Seventeen variants of a nanobody against a DUF507 domain-containing protein

The target is a bacterial DUF507 domain-containing protein, and its sequence is: MKLSKERVAALSALLVDKLTADGMIEPVGERKALVASLERVVTDELSVEDRINAQAKELMGKYEAEIARGHMDEHQVFLMIKKQLVKDKDAIL
The starting binder is a nanobody, numbered straight along the chain: QVQLQESGGGLVQAGGSLRLSCAASGRGIIVLSMGWYRQAPGKERELVATISYSGSTKYADSVRGRFTIARDNAKNTVYLQMNSLNPEDTAVYYCNAIVLLGRNVRIAEYWGQGTQVTVSS

A model of the two together, with the target as the first chain:
């Protein structure tokens, strides 16, 4: 996870407060419960990114011979694999 | 699921030129690298040239300065301009592609059927 638990909590609170102030959401119930729910969703989505990075790294290893045969920039290939993984899983970062 | 269609081979006199093309087709593919290999009778298949998605190229020493590889990413097509041909260039030329496939992400290598290039003296 690239963001600390404290940063996710702060971001979640900021988002709830900003969206409420802009009239884009109308909280029902306690603000604290809404912030906690958003914090959980953000934490879950960030863990998806970590899994995608790990999967891309694994695929780079699995297909090392094919990648080498193409005389390609490995970092560029890594980014292209990540993009395809996101597309396939419909993951949100 | 991926098909490579080569064209442009044929018979040419020494000193002449040919241009090979190869189009990769398939739904939802990203062609990471394309290239050309050749095989003369009684010899092993050898690299001629490759070009990556970003445009980075590699050439065999025997063709450097005479052959030029280029690709059109929008068409998934690679071209090989062959100039100053000599009889030693006579071979079957094979298109090669390294393809990134979606829906269970994987990388696979594909080959064309080959196109004959014959250089007469």
């Amino acid at each position: 996870m690239k963001l600390s638990k404290e940063r996710v909590a702060a971001l979640s609170a900021l988002l709830v407060d900003k969206l409420t102030a802009d009239g884009m959401i109308e909280p029902v119930g306690e603000r604290k419960a809404l912030v906690a729910s958003l914090e959980r969703v953000v934490t879950d989505e960030l863990s998806v990114e970590d899994r995608i990075n790990a999967q891309a790294k694994e695929l780079m290893g699995k297909y090392e011979a094919e990648i080498a045969r193409g005389h390609m920039d490995e970092h560029q290939v890594f980014l292209m694999i990540k993009k395809q993984l996101v597309k396939d899983k419909d993951a949100i970062l | 699921q991926v098909q490579l269609q080569e064209s442009g081979g044929g018979l040419v006199q020494a000193g002449g030129s040919l241009r090979l093309s190869c189009a990769a087709s398939g739904r939802g593919i990203i062609v990471l690298s394309m290239g050309w290999y050749r095989q003369a009778p009684g010899k092993e298949r050898e690299l001629v040239a490759t070009i990556s998605y970003s445009g980075s190229t590699k050439y065999a020493d025997s063709v450097r300065g005479r052959f030029t590889i280029a690709r059109d990413n929008a068409k998934n097509t690679v071209y090989l301009q062959m100039n100053s041909l000599n009889p030693e260039d006579t071979a079957v030329y094979y298109c090669n592609a390294i393809v990134l496939l979606g829906r269970n992400v994987r990388i696979a290598e594909y080959w064309g059927q080959g196109t004959q290039v014959t250089v007469s003296s």
Every structure and every outcome described here was computed, not measured, so whether any of these designs really binds is unknown.

The first variant carried two mutations, S33H in the binder's CDR1 and R103L in its CDR3. It scored far below the parent sequence, meaning the best design so far, which here was the starting one. In the parent, the Ser33 side chain hydrogen-bonded to the backbone of the target's Gly70 and rested against Gly70 and Met72, while the backbone of Arg103 hydrogen-bonded to the target's Asp88. The variant's model was too uncertain to show what replaced those contacts. One possible reason is that histidine is much bulkier than the serine it replaced. The parent sequence stayed unchanged.

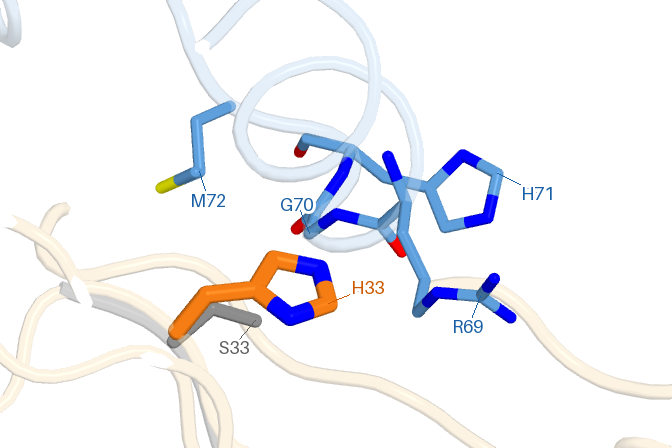
S33H, laid onto the earlier design's pose, with the old side chain in gray, the new one in orange and the target's Arg69, Gly70, His71 and Met72 in blue. Throughout, dashed lines are the polar contacts of just the one model drawn; the text goes by what most predictions agree on, which may be fewer bonds.

Next came V105L and I107L, both in CDR3. The modelled interaction became far weaker. Val105 had been sitting against the target's Leu59, Gln84 and Leu85, and Ile107 against Tyr63, Glu66 and Ile67. No reliable placement came out for either leucine. Since leucine is as greasy as the residues it replaced, the trouble may lie in side-chain shape and size rather than polarity. This variant was dropped too.

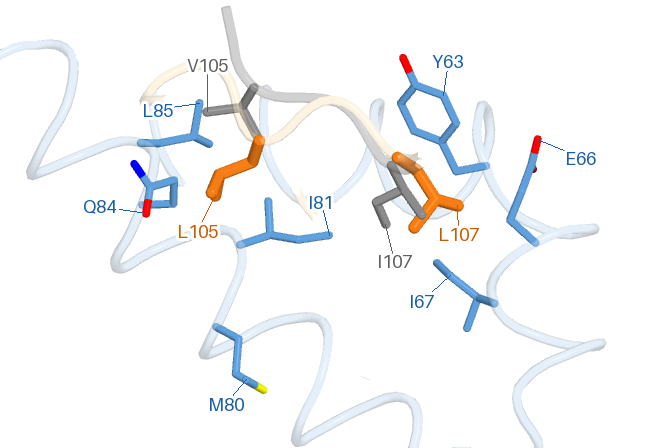
V105L and I107L, laid onto the earlier design's pose, near the target's Tyr63, Glu66, Ile67, Leu85 and neighboring residues.

The third variant combined G28N in CDR1 with E109I near the end of CDR3. It scored above the parent sequence and replaced it. Gly28 had made no steady contact, whereas Asn28 was modelled with a backbone hydrogen bond to the target's Gln84 and side-chain hydrogen bonds to Gln84 and Lys87. Glu109 had formed a salt bridge with the target's Arg69; Ile109 gave that up and lay against Glu66 instead, while the binder's Ile98 shifted from Glu66 to Arg69. The new polar contacts of Asn28 may have helped, but the two mutations arrived together and the gain can't be assigned to either.

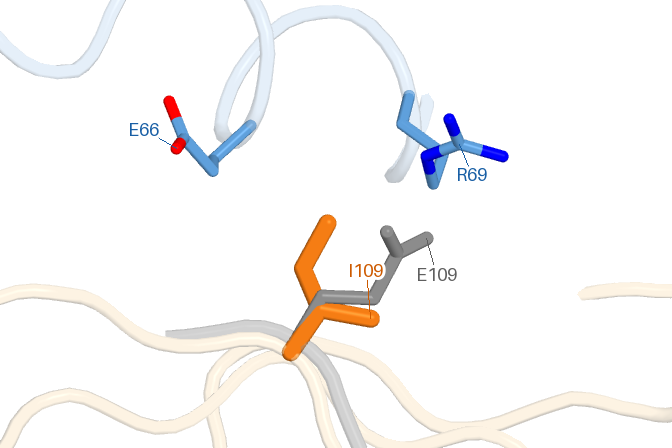
E109I, beside the target's Glu66 and Arg69.

From that new parent, R103K and I107F were tried in CDR3. This variant scored below it. Lys103 kept only a faint contact with the target's Asp88, losing the backbone hydrogen bond that Arg103 had made. Phe107 still met Tyr63 and Ile67 and reached Val77 and Ile81 as well, but it no longer touched Glu66. Asn28 also lost its side-chain hydrogen bond to Gln84. The extra greasy contact of the phenylalanine may not have repaid the lost hydrogen bonds. The parent sequence stood.

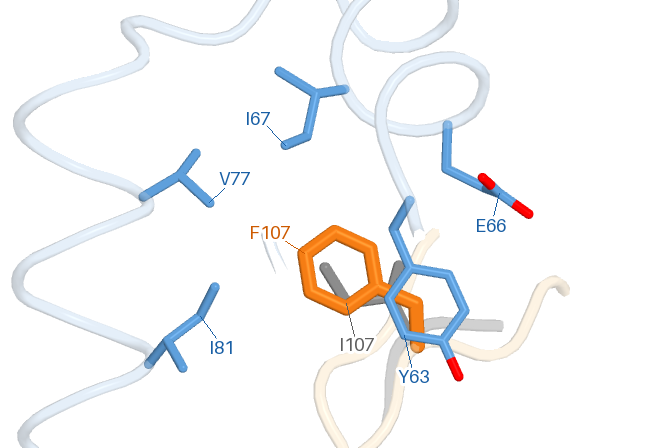
I107F, among the target's Tyr63, Glu66, Ile67, Val77 and Ile81.

I30Y in CDR1 and Y53I in CDR2 followed, and the modelled interaction weakened. Ile30 had only grazed the target's Met80 and Gln84; Tyr30 settled firmly against Met80. Ile53 held on to the Met80 contact that Tyr53 had made. Yet all of Asn28's hydrogen bonds to Gln84 and Lys87 disappeared. A large aromatic ring two positions away may have disturbed Asn28, though the pair of mutations leaves that open. Neither was kept.

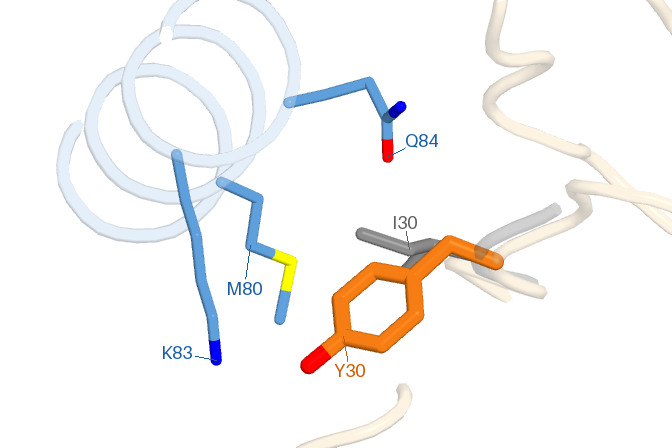
I30Y, near the target's Met80, Lys83 and Gln84.

The sixth variant paired S33W in CDR1 with S54L in CDR2. It scored far below the parent sequence. On paper Trp33 did well, with its side chain hydrogen-bonded to the backbone of the target's Gly70 and its ring against Gly70 and Met72. Leu54 touched Gln76 but could not keep the hydrogen bond that Ser54 had made there. Elsewhere the binder lost Asn28's side-chain bond to Gln84, Lys58's contact with His71 and Arg103's backbone bond to Asp88. The bulk of tryptophan may have pushed its surroundings out of place. The parent was retained.

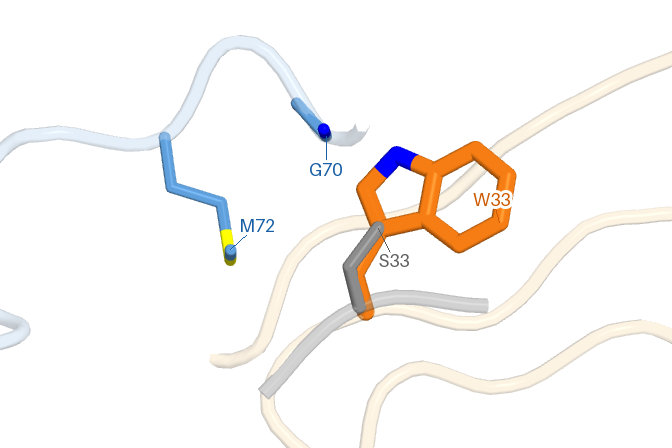
S33W, beside the target's Gly70 and Met72.

S56T in CDR2 and I109E in CDR3 were next, the second restoring the starting residue. The variant scored below its parent. Position 56 hardly changed, with serine and threonine alike only brushing the target's His71. Glu109 rebuilt the salt bridge with Arg69 and left Glu66, and Ile98 moved back from Arg69 to Glu66. The likely inference is that the charged pair was worth less, in the predictions, than the greasy isoleucine, perhaps because glutamate pays a cost for shedding water. Isoleucine stayed at 109.

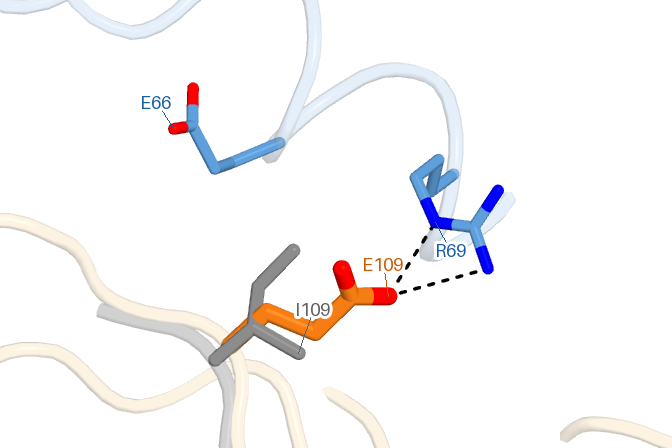
I109E, beside the target's Glu66 and Arg69.

Then came I30T in CDR1 and R103G in CDR3. The modelled interaction grew stronger, and both mutations were carried forward. The contacts don't readily explain why. Thr30 grazed Met80 and Gln84 just as Ile30 had, Gly103 kept the backbone hydrogen bond to the target's Asp88, and several contacts were lost: Asn28's backbone bond to Gln84, its side-chain bond to Lys87, and Val105's contact with Gln84. What can be said is that the bond to Asp88 came from the binder's backbone, so removing the arginine side chain need not cost it.

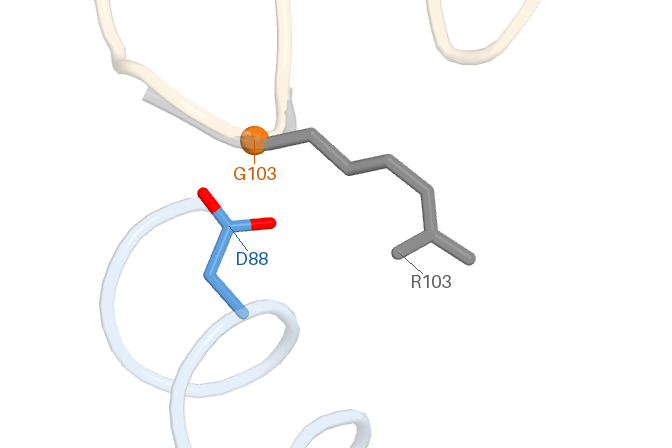
R103G, beside the target's Asp88.

The ninth variant put two starting residues back, T30I and I109E. It scored below the new parent sequence. Position 30 kept the same faint contacts with Met80 and Gln84. Glu109 again formed its salt bridge with the target's Arg69 and lost Glu66, while Ile98 let go of Arg69 and Met72. This is the second time that glutamate at 109 came with a weaker prediction, each time with a different partner mutation, which fits a preference for a greasy side chain there. The parent stayed.

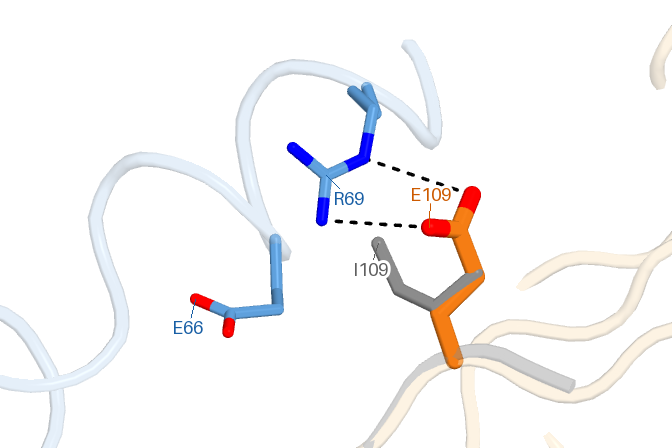
I109E, in the later parent sequence, beside the target's Glu66 and Arg69.

N96Y and G102D, both in CDR3, were tested together. The result was far below the parent. Asn96 had made only slight contact with the target's Arg69, and Gly102 only slight contact with Gln84 and Asp88. The variant's pose was too doubtful to interpret. Placing a negatively charged aspartate near the target's own Asp88 may have caused repulsion. Both mutations were discarded.

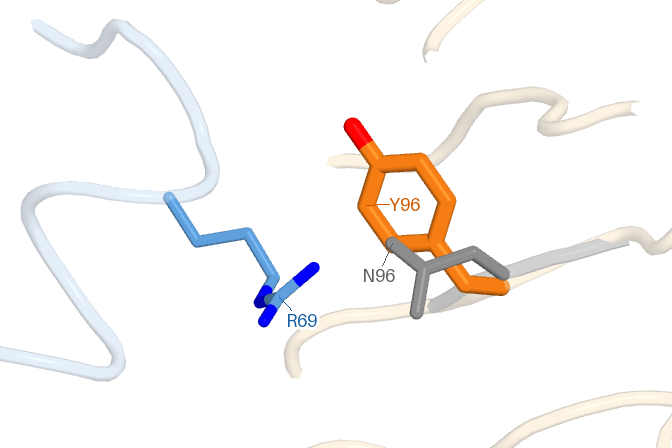
N96Y, laid onto the earlier design's pose, beside the target's Arg69.

N28Y in CDR1 and G102L in CDR3 came next, and the modelled interaction was much weaker. Tyr28 had no steady contact, where Asn28 had lightly touched Gln84, Lys87 and Asp88. Leu102 did gain a contact with Gln84, but Leu100 came away from Met80 and Gly103 lost its backbone bond to Asp88. A bulky side chain in place of glycine at 102 may have displaced its neighbors. The parent sequence remained.

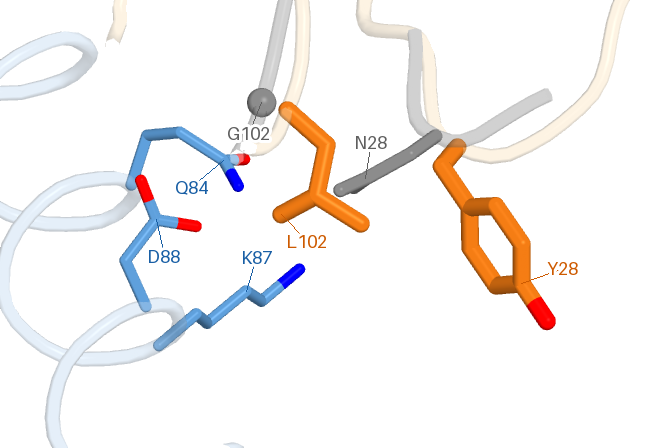
G102L and N28Y, near the target's Gln84, Lys87 and Asp88.

The twelfth variant held L100G and G103H in CDR3. It, too, scored far below its parent. Leu100 had covered the target's Met80, Ile81 and Gln84, and Gly103 had supplied the backbone bond to Asp88. No dependable pose emerged. Glycine has no side chain with which to replace leucine's greasy contact, a plausible reason for at least part of the drop. Nothing was carried forward.

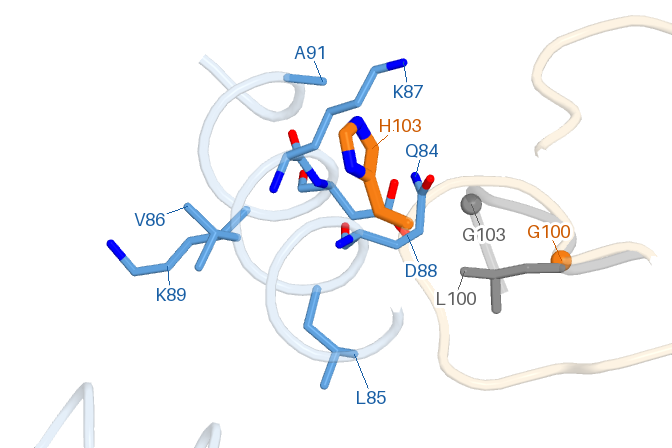
G103H and L100G, laid onto the earlier design's pose, near the target's Gln84, Leu85, Asp88 and neighboring residues.

S33F in CDR1 and S52A in CDR2 followed. The variant scored below the parent sequence. Phe33 moved from the target's Met72 to Gly70, Ala52 lost the slight touch that Ser52 had on Met72, and Ser54 lost its hydrogen bond to Gln76. Ile107 gained Glu66 in exchange. As with the other large residues at 33, size may be the difficulty. The parent was kept.

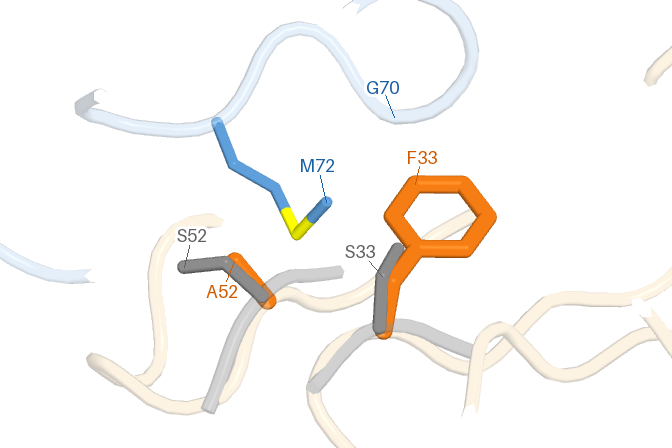
S33F and S52A, beside the target's Gly70 and Met72.

N28D in CDR1 was joined by R106P in CDR3, and the prediction fell far below the parent. Arg106 had lain against the target's Tyr63, and Asn28 had only light contacts. The model gave no trustworthy position for either new residue. Proline is rigid and may have forced the CDR3 loop out of shape. Both were rejected.

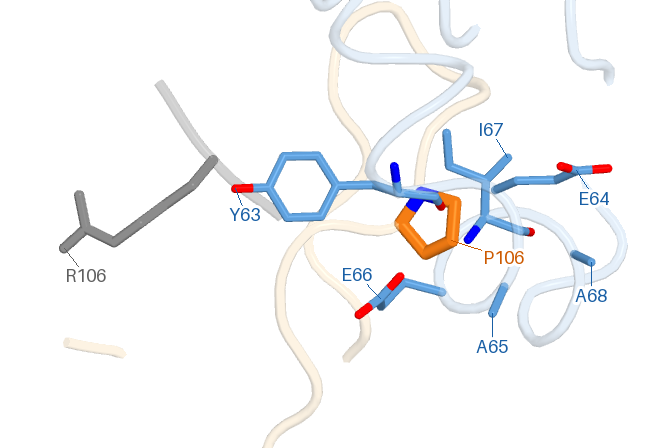
R106P, laid onto the earlier design's pose, near the target's Tyr63, Glu66, Ile67 and neighboring residues.

S33A in CDR1 and S54G in CDR2 left the score about level with the parent sequence, which was kept. Ala33 still rested on the target's Met72. Gly54 lost the hydrogen bond to Gln76, while Thr50 picked up a contact with His71. Alanine is about as small as serine, which may be why position 33 took this change more easily than the others.

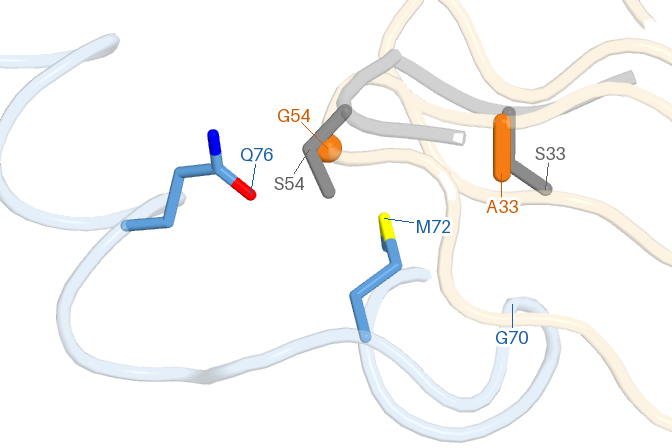
S33A and S54G, near the target's Gly70, Met72 and Gln76.

S56Y and K58T, both in CDR2, also made almost no difference, so the parent stayed in place. Tyr56 touched the target's His71 as lightly as Ser56 had, and Thr58 kept the His71 contact made by Lys58. Ser33 gained Gly70, while Ile98 lost Met72 and Ile109 lost Arg69. The positive charge at 58 seems not to be essential.

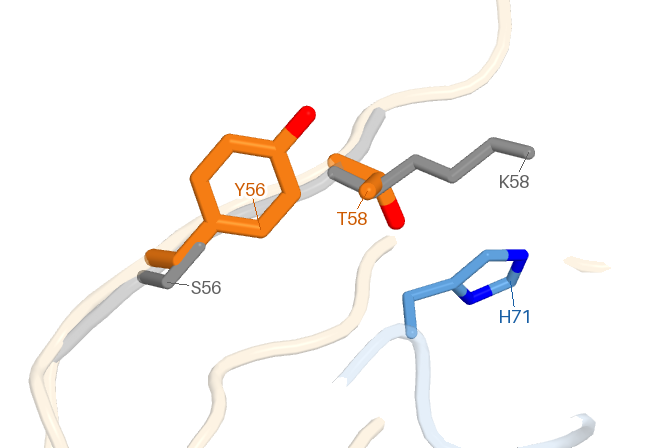
K58T and S56Y, beside the target's His71.

The last variant joined S33K in CDR1 to V105R in CDR3. It scored far below the parent sequence. Val105 had been nestled against the target's Leu59 and Leu85, and Ser33 against Met72. The resulting model was too unsure to read. A long, charged arginine is a poor match for a spot lined by two leucines, which may account for some of the loss.

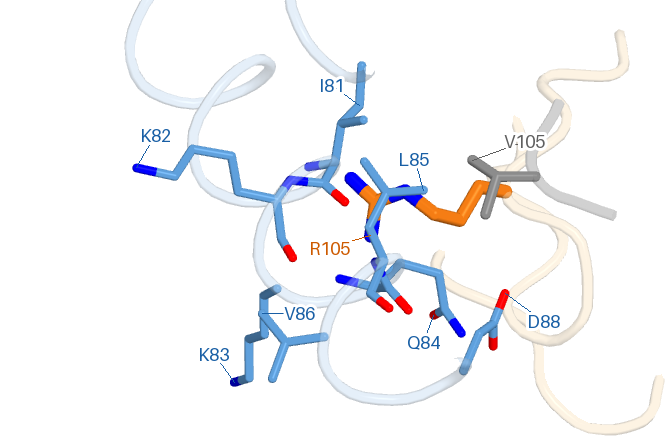
V105R, laid onto the earlier design's pose, near the target's Ile81, Leu85, Asp88 and neighboring residues.

The best design was therefore the one from the eighth variant, carrying G28N, E109I, I30T and R103G. It scored far above the starting nanobody, though its modelled interface is only moderately confident: QVQLQESGGGLVQAGGSLRLSCAASGRNITVLSMGWYRQAPGKERELVATISYSGSTKYADSVRGRFTIARDNAKNTVYLQMNSLNPEDTAVYYCNAIVLLGGNVRIAIYWGQGTQVTVSS

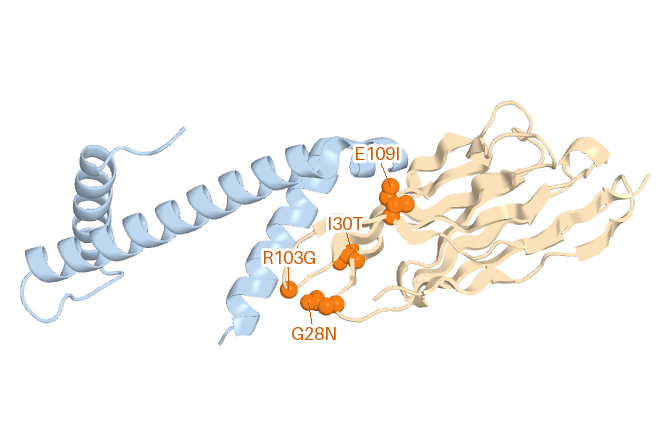
The whole final complex, with the target in pale blue, the binder in pale orange, and the side chains that differ from the start shown as orange spheres.

What the predictions favor against this target is a largely greasy CDR3 surface. Leu100 covers Met80, Ile81 and Gln84; Val105 meets Leu59 and Leu85; Ile107 meets Tyr63 and Ile67. Every replacement tried at these three positions came with a weaker prediction, even leucine at 105 and 107, so the existing side chains look like the safest choice. At 109, isoleucine beside Glu66 and Arg69 is favored over glutamate, despite the salt bridge glutamate can form.

Around these, the predictions favor keeping position 33 small: serine and alanine were tolerated, while histidine, tryptophan, phenylalanine and lysine all appeared in weaker variants. Glycine is favored at 102, and it works at 103, where the backbone bonds to Asp88. Asparagine is the best residue seen at 28, though its contacts shifted from model to model. Positions 56 and 58, beside His71, look forgiving, and the hydrogen bond from Ser54 to Gln76 seems dispensable.

The things to avoid are bulk at 33, side chains at 102, charge at 105 and proline at 106. Nearly all of these lessons come from paired mutations, so each is a lead to test singly rather than a settled rule.